Minibinder design against a Paracoccus DUF2849 domain-containing protein

Target, the DUF2849 domain-containing protein from Paracoccus: MQNVFLPTPSRPGVVQAEDIVNGRRVWMTDDGWSSNPAMAVLHEDEAIAELALLRAMGQPDRIAAAQLVEARRGTNGPEPLTGRDMTPA

Starting binder: MNLALFIFLLLAEVDDESVREVIEEAFEIIEELIEYMKKSFSEKDQATTIREVRRRIKEVLEKYSYDDEDREEIMSFIETQFRQYFASYLKSAQ

The predicted pose of the binder on its target:
């Protein structure tokens, strides 16, 4: 399993998933899930991020395909890195 | 699925005796810490627990004569199985 990304201060990340009802992409917030990635918790600690991923994986009746993806801190909140950070392993 | 059955099925797929011993020891640690996590919802305490699980499992692996690549592979395998088991447990606890 070489493709599990665990955030650090130099490579932060967010928990991304898919809403089970409508299939849209959602991100884990302090108290739930949002379709706006700027509302996501930006993780910089490997262990806290892994805990967040585990909590997401435990919600199969809410979301699916939970994963940690790299994100940067933007002016209005976290910005997931798309395309480039999804390169083949 | 309960933890004992999960471990039994997992061990049936592993041929190497020392790897089986590592998995058994690792899941004893994991079981203890899952029970602690059930009693605490503090994110900081739970993150500390995950760090401790990782540290203790690495200590178990150091008792065996694995090279670095095998040790990392075994560790990654155990972490994958832990995540699968824990997610299944959280689902059933709802």
């Amino acid at each position: 399993m070489q493709n599990v990304f665990l955030p650090t201060p130099s490579r932060p990340g967010v928990v991304q998933a898919e809403d089970i009802v409508n299939g849209r992409r959602v991100w884990m917030t302090d108290d739930g899930w949002s379709s706006n990635p700027a509302m996501a918790v930006l993780h910089e600690d490997e262990a806290i991020a892994e805990l967040a991923l585990l909590r997401a994986m435990g919600q199969p009746d809410r979301i699916a395909a939970a994963q940690l993806v790299e994100a940067r801190r933007g002016t209005n909140g976290p910005e997931p890195l798309t395309g480039r950070d999804m390169t083949p392993a | 699925m309960n933890l004992a059955l999960f471990i039994f099925l997992l061990l049936a797929e592993v041929d190497d005796e020392s790897v089986r011993e590592v998995i058994e020891e690792a899941f004893e640690i994991i079981e203890e810490l899952i029970e602690y996590m059930k009693k605490s919802f503090s994110e900081k305490d739970q993150a500390t627990t995950i760090r401790e699980v990782r540290r203790r499992i690495k200590e178990v692996l150091e008792k065996y004569s694995y090279d670095d690549e095998d040790r990392e592979e075994i560790m990654s395998f155990i972490e994958t199985q832990f995540r699968q088991y824990f997610a299944s447990y959280l689902k059933s606890a709802q």

All structures here are models, and every gain, loss or lack of effect is estimated by computation rather than measured.

The binder mutant p.Arg54Phe + p.Ser65Gly is computed to be unfavorable relative to the starting design. It replaces a positive side chain on the binder's third helix with an aromatic ring and makes the following loop more flexible. Neither design settles into a reliable position on the target, so there are no contacts to explain the difference, and both changes are dropped.

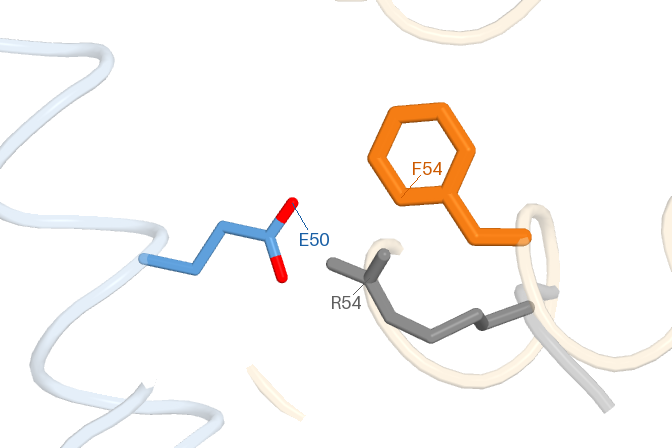
The p.Arg54Phe site near target Glu50, with the old binder overlaid on the new pose, the old side chain in gray, the new one in orange and the target's residue in blue. These views use one predicted model apiece and draw its polar contacts as dashes; the description keeps to bonds found in a majority of the models.

Also made from the starting design, p.Ala47Gln + p.Arg54Lys is disfavored by the calculation. Both changes lie on the third helix, where one adds a longer polar side chain and the other keeps the positive charge. The binder's placement is again too uncertain to suggest a cause, and the starting sequence stays.

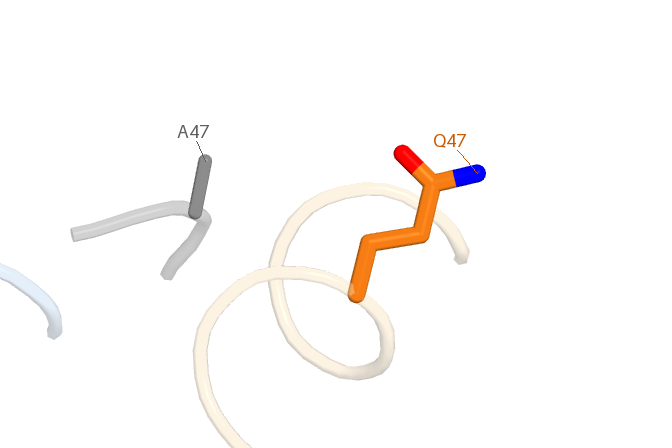
The p.Ala47Gln site, with the old binder overlaid on the new pose and no target residue close enough to draw.

The single change p.Met75Arg, on the binder's fourth helix, is predicted to stabilize the complex. The binder now takes up a defined position, yet Arg75 has no consistent partner on the target, so its own contacts do not account for the gain. This mutant becomes the best design so far.

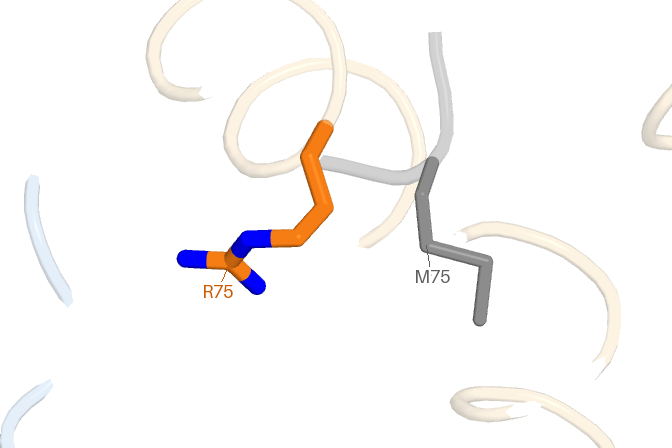
The p.Met75Arg site, with no target residue close enough to draw.

With Arg75 in place, p.Ala47Val + p.Arg54Phe is computed to be favorable. The binder's Ala47 rests against Ala47 and Ile48 of the target helix, and the larger valine also reaches target Leu51. Binder Arg54 touches target Leu6 and forms salt bridges with target Glu46 and Glu50. Phenylalanine gives up that charge pairing but lies against the same residues and target Ala47.

The fourth helix adjusts too. Binder Glu72 and Ser76 meet target Asn3, and the Ser76 hydrogen bond moves from the backbone of target Gln2 to that of Val4. Binder Arg83 and Leu90 lose touch with target Val4 and Arg55, respectively. Added nonpolar contact plausibly outweighs the lost salt bridges, though the two changes share the credit. Both are carried forward.

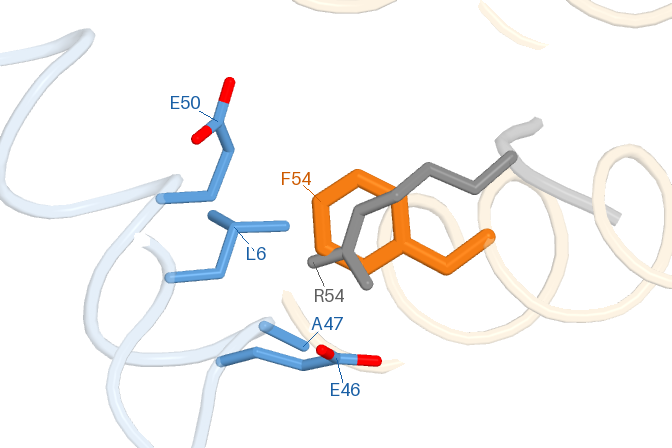
The p.Arg54Phe change among target Leu6, Glu46, Ala47 and Glu50.

The mutant p.Phe82Val + p.Gln94Tyr is strongly disfavored by the calculation. In the best design so far, binder Phe82 leans on target Leu54, and the terminal Gln94 hydrogen bonds to the backbone of target Gly58. The mutant has no dependable placement. Valine may be too short to cover the leucine and is a poorer helix former, but the terminal change could also contribute. Neither is kept.

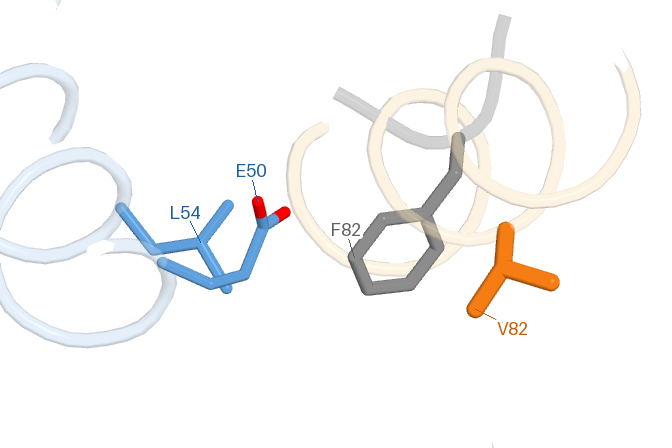
The p.Phe82Val change near target Glu50 and Leu54.

Combining p.Glu72Leu + p.Arg75Tyr is predicted to destabilize the complex greatly. Both positions face the target's N-terminal loop, where binder Glu72 touches Asn3 and binder Arg75 now hydrogen bonds to the Val4 backbone. With both charged residues replaced, the model cannot place the binder reliably. The pair does not reveal which change matters more, and both are discarded.

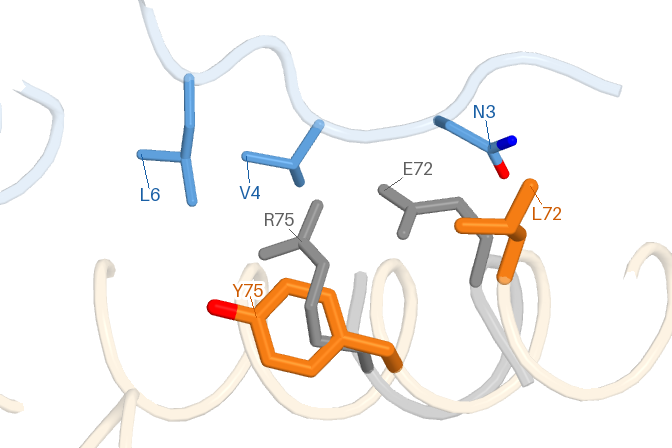
The p.Glu72Leu and p.Arg75Tyr changes overlaid on the earlier design's pose, beside target Asn3, Val4 and Leu6.

On its own, p.Phe86Gly is computed to be highly unfavorable. Binder Phe86 sits one helical turn from Phe82 and also presses against target Leu54. Glycine removes the ring and tends to loosen a helix, and either effect could explain why the binder no longer has a well-defined position. Phe86 stays.

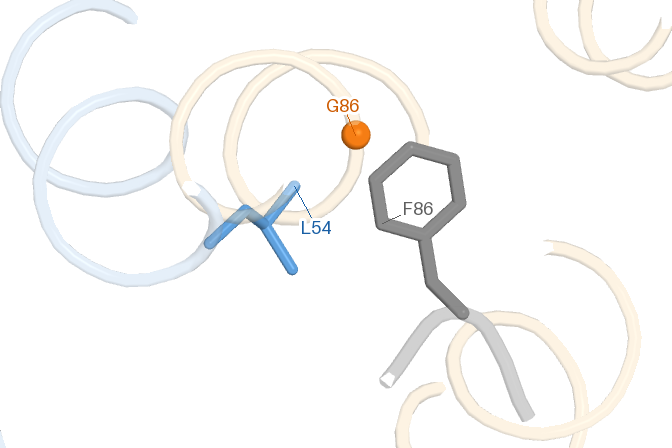
The p.Phe86Gly change overlaid on the earlier design's pose, beside target Leu54.

The calculation finds p.Thr80Asn essentially neutral. Threonine and asparagine at this fourth-helix position each only graze target Val4, so exchanging one small polar side chain for another probably leaves little to gain or lose. The best design so far keeps its threonine.

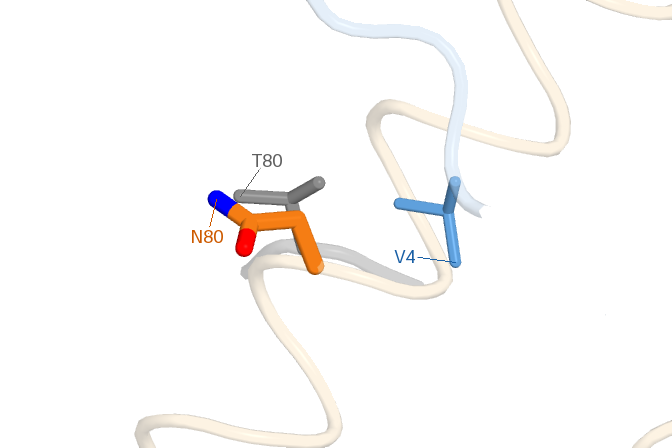
The p.Thr80Asn change near target Val4.

The pair p.Arg51Tyr + p.Glu72Ile is predicted to destabilize the complex. Binder Arg51 forms a salt bridge with target Asp45, just ahead of the target helix, and touches target Ala47. Tyrosine still reaches both and hydrogen bonds to Asp45, but it has no positive charge to offer. Binder Ile72 only brushes target Asn3, which the glutamate contacts more fully. Either loss could be responsible, and neither change is adopted.

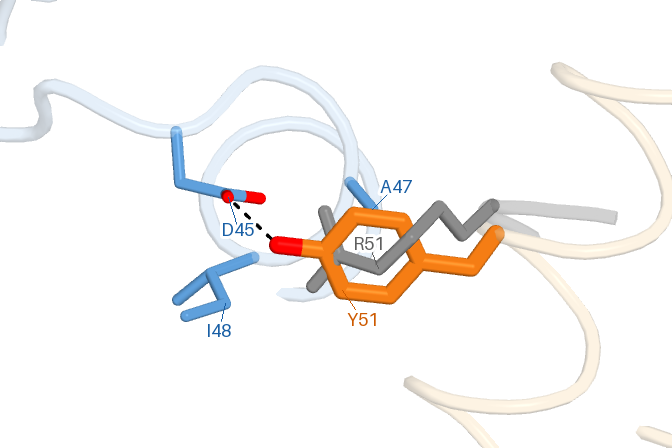
The p.Arg51Tyr change near target Asp45, Ala47 and Ile48.

The mutant p.Glu79Ile + p.Ala87Gly is favored by the calculation. Binder Glu79 lies against target Val4 with its negative charge close to that of target Glu50. Isoleucine keeps the valine contact, better matches its nonpolar character and removes the likely repulsion. Binder Gly87 loses the contact that alanine makes with target Met57, and binder Phe54 slips away from target Ala47. Relief of the charge clash is the most plausible benefit, although it is not tested alone. Both changes enter the best design so far.

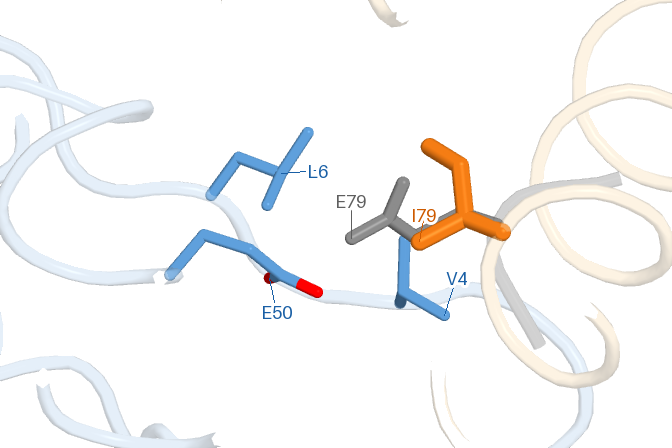
The p.Glu79Ile change among target Val4, Leu6 and Glu50.

Adding a hydroxyl to a binder ring with p.Phe54Tyr is computed to be unfavorable. Tyrosine keeps the contacts with target Leu6, Glu46 and Glu50 and even gains a hydrogen bond to Glu50, so the contacts alone do not explain the result. The bond may not repay the cost of taking the hydroxyl and carboxylate out of water. Phenylalanine is retained.

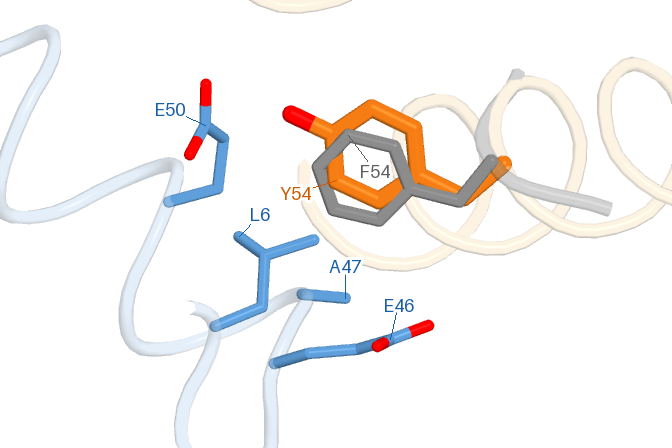
The p.Phe54Tyr change among target Leu6, Glu46, Ala47 and Glu50.

Made alone, p.Arg75Tyr is predicted to leave the stability of the complex about unchanged. In this background binder Arg75 only skims target Leu6, while tyrosine lies firmly against it. Binder Leu90 gains contact with target Gly58, and binder Glu72 loses target Asn3. This tolerance suggests that the earlier large loss involves p.Glu72Leu or the combination, although the binder has since changed elsewhere. Arg75 stays.

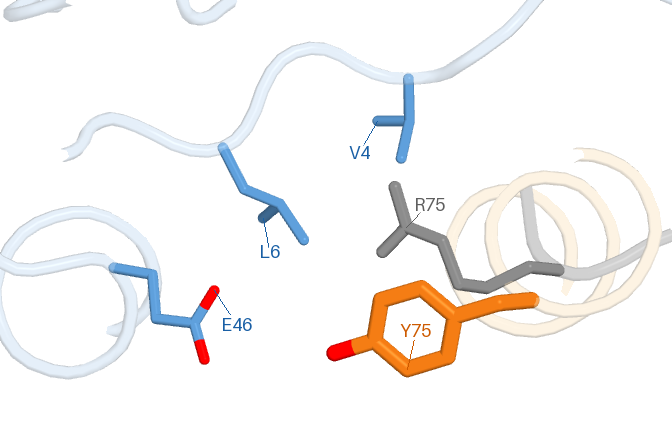
The p.Arg75Tyr change near target Val4, Leu6 and Glu46.

The third-helix mutant p.Val47Trp + p.Arg51Asn is heavily disfavored by the calculation. Binder Val47 fits against target Ala47 and Ile48, where tryptophan may be too bulky. Asparagine is neutral and much shorter than binder Arg51, so it cannot reproduce the salt bridge to target Asp45. The mutant has no trustworthy placement that could separate these explanations, and it is set aside.

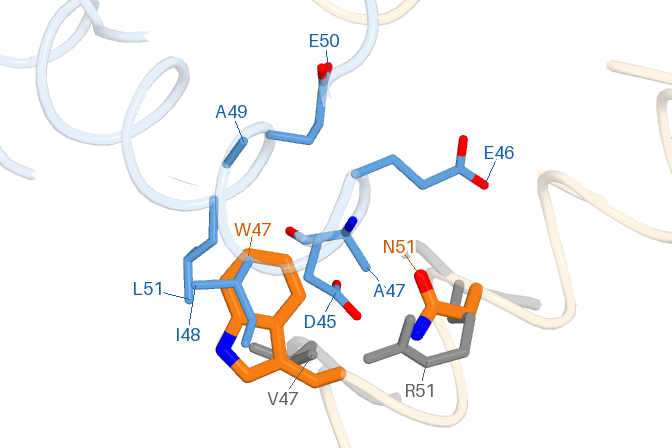
The p.Val47Trp and p.Arg51Asn changes overlaid on the earlier design's pose, beside target residues Asp45 to Leu51.

The change p.Phe54Ala is predicted to destabilize the complex. The binder's phenylalanine spans Leu6 in the target's N-terminal loop and Glu46 and Glu50 in its helix, whereas alanine makes no lasting contact. Together with the tyrosine result, this suggests that the site prefers a large side chain without a polar tip. Phe54 remains.

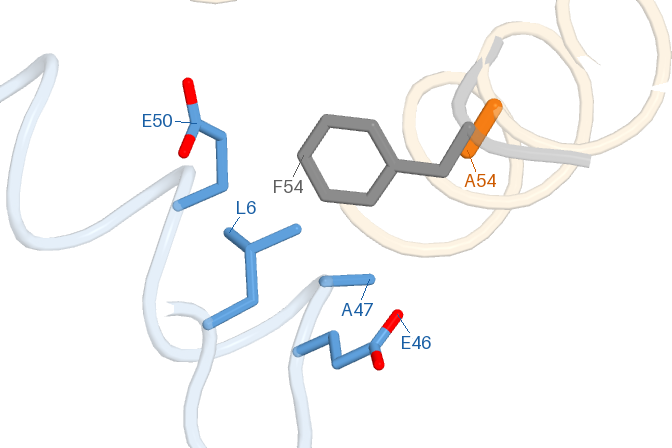
The p.Phe54Ala change among target Leu6, Glu46, Ala47 and Glu50.

The mutant p.Arg51Asn + p.Arg83Lys is computed to be very unfavorable. Binder Arg51 pairs with target Asp45, while binder Arg83 forms a salt bridge with target Glu50 and lies across target Leu53, Leu54 and Met57. Lysine keeps the charge but lacks arginine's broad, flat end, and the mutant cannot be positioned with confidence. Both mutants containing Asn51 suffer large losses, which casts suspicion on that change without clearing its partners. Both arginines stay.

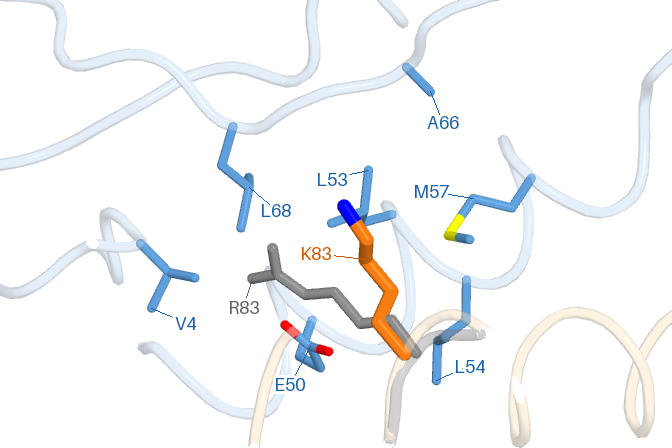
The p.Arg83Lys change overlaid on the earlier design's pose, near target Glu50, Leu53, Leu54 and Met57.

The calculation strongly disfavors p.Ile50Trp + p.Ser76Gln. Binder Ile50 sits against target Ala47, Glu50 and Leu51, and tryptophan trades the Leu51 contact for target Leu54. Binder Gln76 still touches target Val4 but loses serine's hydrogen bond to that backbone and its contact with target Asn3.

Elsewhere, binder Glu43, Val47 and Glu72 part from target Leu51, Ala47 and Asn3, respectively, while binder Ile79, Leu90 and Gln94 pick up target Leu6, Met57 and Pro60. The larger side chains appear to shift the binder into a poorer fit, and neither is kept.

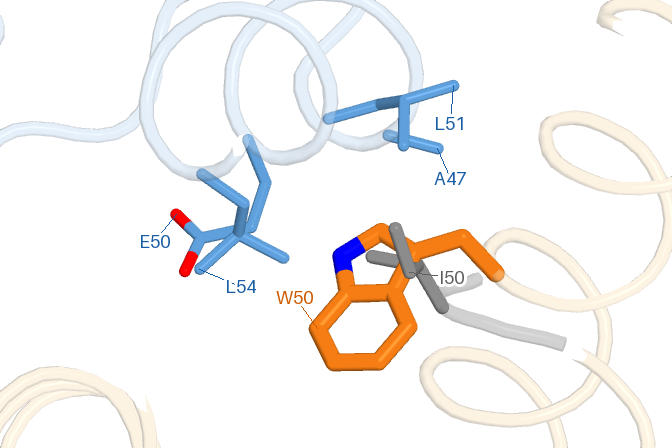
The p.Ile50Trp change among target Ala47, Glu50, Leu51 and Leu54.

The fourth-helix pair p.Ser76Asp + p.Lys91Ala is predicted to stabilize the complex. Binder Asp76 preserves the contacts with target Asn3 and Val4, including the backbone hydrogen bond, and extends to target Gln2. Binder Thr80 also meets Gln2, though binder Glu72 loses target Asn3. Farther along, binder Ala91 keeps lysine's contact with target Pro60 and adds target Gly58. Short side chains may let this helix sit closer at both sites, but their contributions are not separated. Both changes are carried forward.

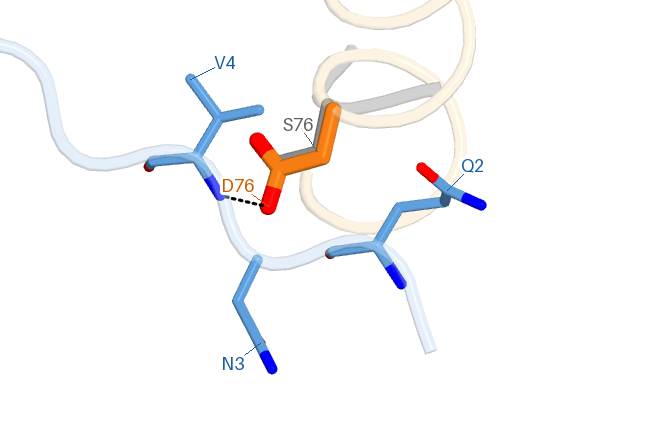
The p.Ser76Asp change beside target Gln2, Asn3 and Val4.

The mutant p.Gln46Arg + p.Val47Pro is computed to be markedly unfavorable. Binder Gln46 rests on target Leu51, whereas arginine loses that contact and brings a positive charge near target Arg55. Proline gives up binder Val47's hold on target Ala47, Ile48 and Leu51 and may distort the third helix. Binder Glu43 and Ala91 also lose target Leu51 and Gly58, respectively. Repulsion and lost packing probably both contribute, and the changes are dropped.

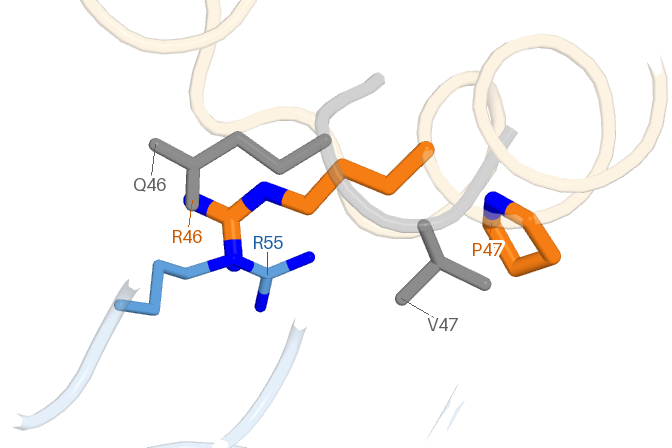
The p.Gln46Arg and p.Val47Pro changes near target Arg55, with the old binder overlaid on the new pose.

The combination p.Gln46Met + p.Thr80Asn is disfavored by the calculation. Binder Met46 touches target Leu51, as glutamine does. Binder Asn80 exchanges threonine's contact with target Gln2 for a hydrogen bond to its backbone and a contact with target Met1. These contacts offer no clear reason for the loss. The earlier neutral result for Asn80 points tentatively to the methionine, but it comes from a background without Asp76. Neither change is kept.

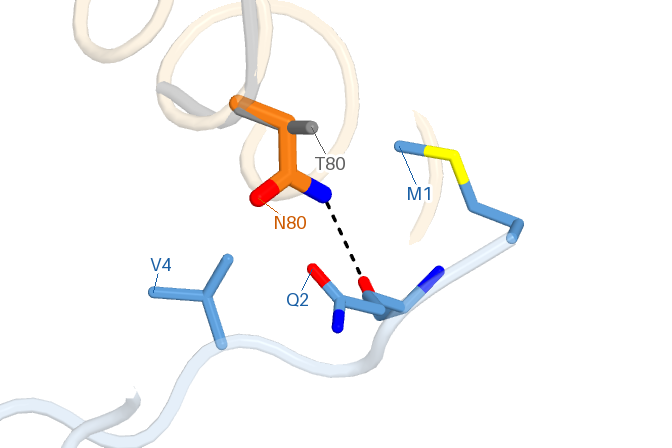
The p.Thr80Asn change near target Met1, Gln2 and Val4.

The best design overall carries p.Ala47Val + p.Arg54Phe + p.Met75Arg + p.Ser76Asp + p.Glu79Ile + p.Ala87Gly + p.Lys91Ala. It is computed to be far more favorable than the starting design, and its interface is modelled with confidence.

Final binder: MNLALFIFLLLAEVDDESVREVIEEAFEIIEELIEYMKKSFSEKDQVTTIREVFRRIKEVLEKYSYDDEDREEIRDFIITQFRQYFGSYLASAQ

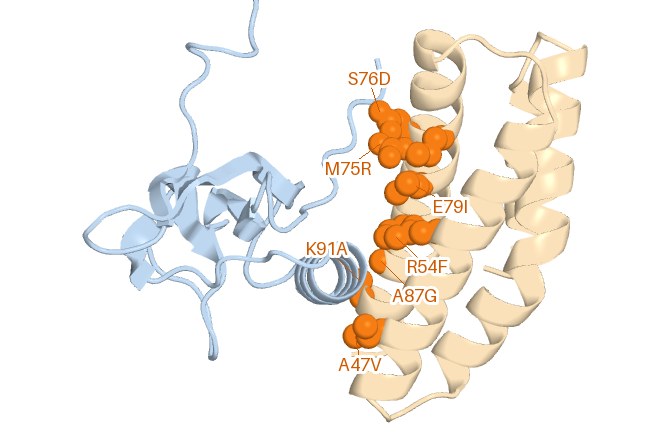
The whole final complex, with the target in pale blue, the binder in pale orange and the side chains that differ from the start as orange spheres.

Against this target, the predictions favor a binder that covers the nonpolar face of the target helix with two helices of its own. Medium-sized aliphatic side chains, binder Val47 and Ile50, suit the patch formed by target Ala47, Ile48 and Leu51, with binder Gln46 alongside. Binder Phe82, Phe86 and Leu90 supply large hydrophobic groups around target Leu54, and binder Phe54 bridges the target helix and Leu6 with a plain aromatic ring. Complementary charges border this surface: binder Arg51 pairs with target Asp45, binder Arg83 with target Glu50, and binder Glu43 with target Arg55.

At the target's N-terminal loop, the predictions favor a short polar residue at binder position 76 that hydrogen bonds to the Val4 backbone, and a nonpolar one at position 79. Binder Arg75 also bonds to that backbone in the final model, though tyrosine is tolerated there in an earlier background. Binder Phe77 and Thr80 contact target Gln2, while the small binder Ala91 fits beside target Gly58 and Pro60.

The predictions most directly disfavor shrinking binder Phe54 or Phe86, or adding a hydroxyl to Phe54. Paired changes also argue, less certainly, against like charges near target Glu50 or Arg55, tryptophan at binder position 47 or 50, proline at 47, a smaller residue at 82, and replacing binder Arg51 or Arg83.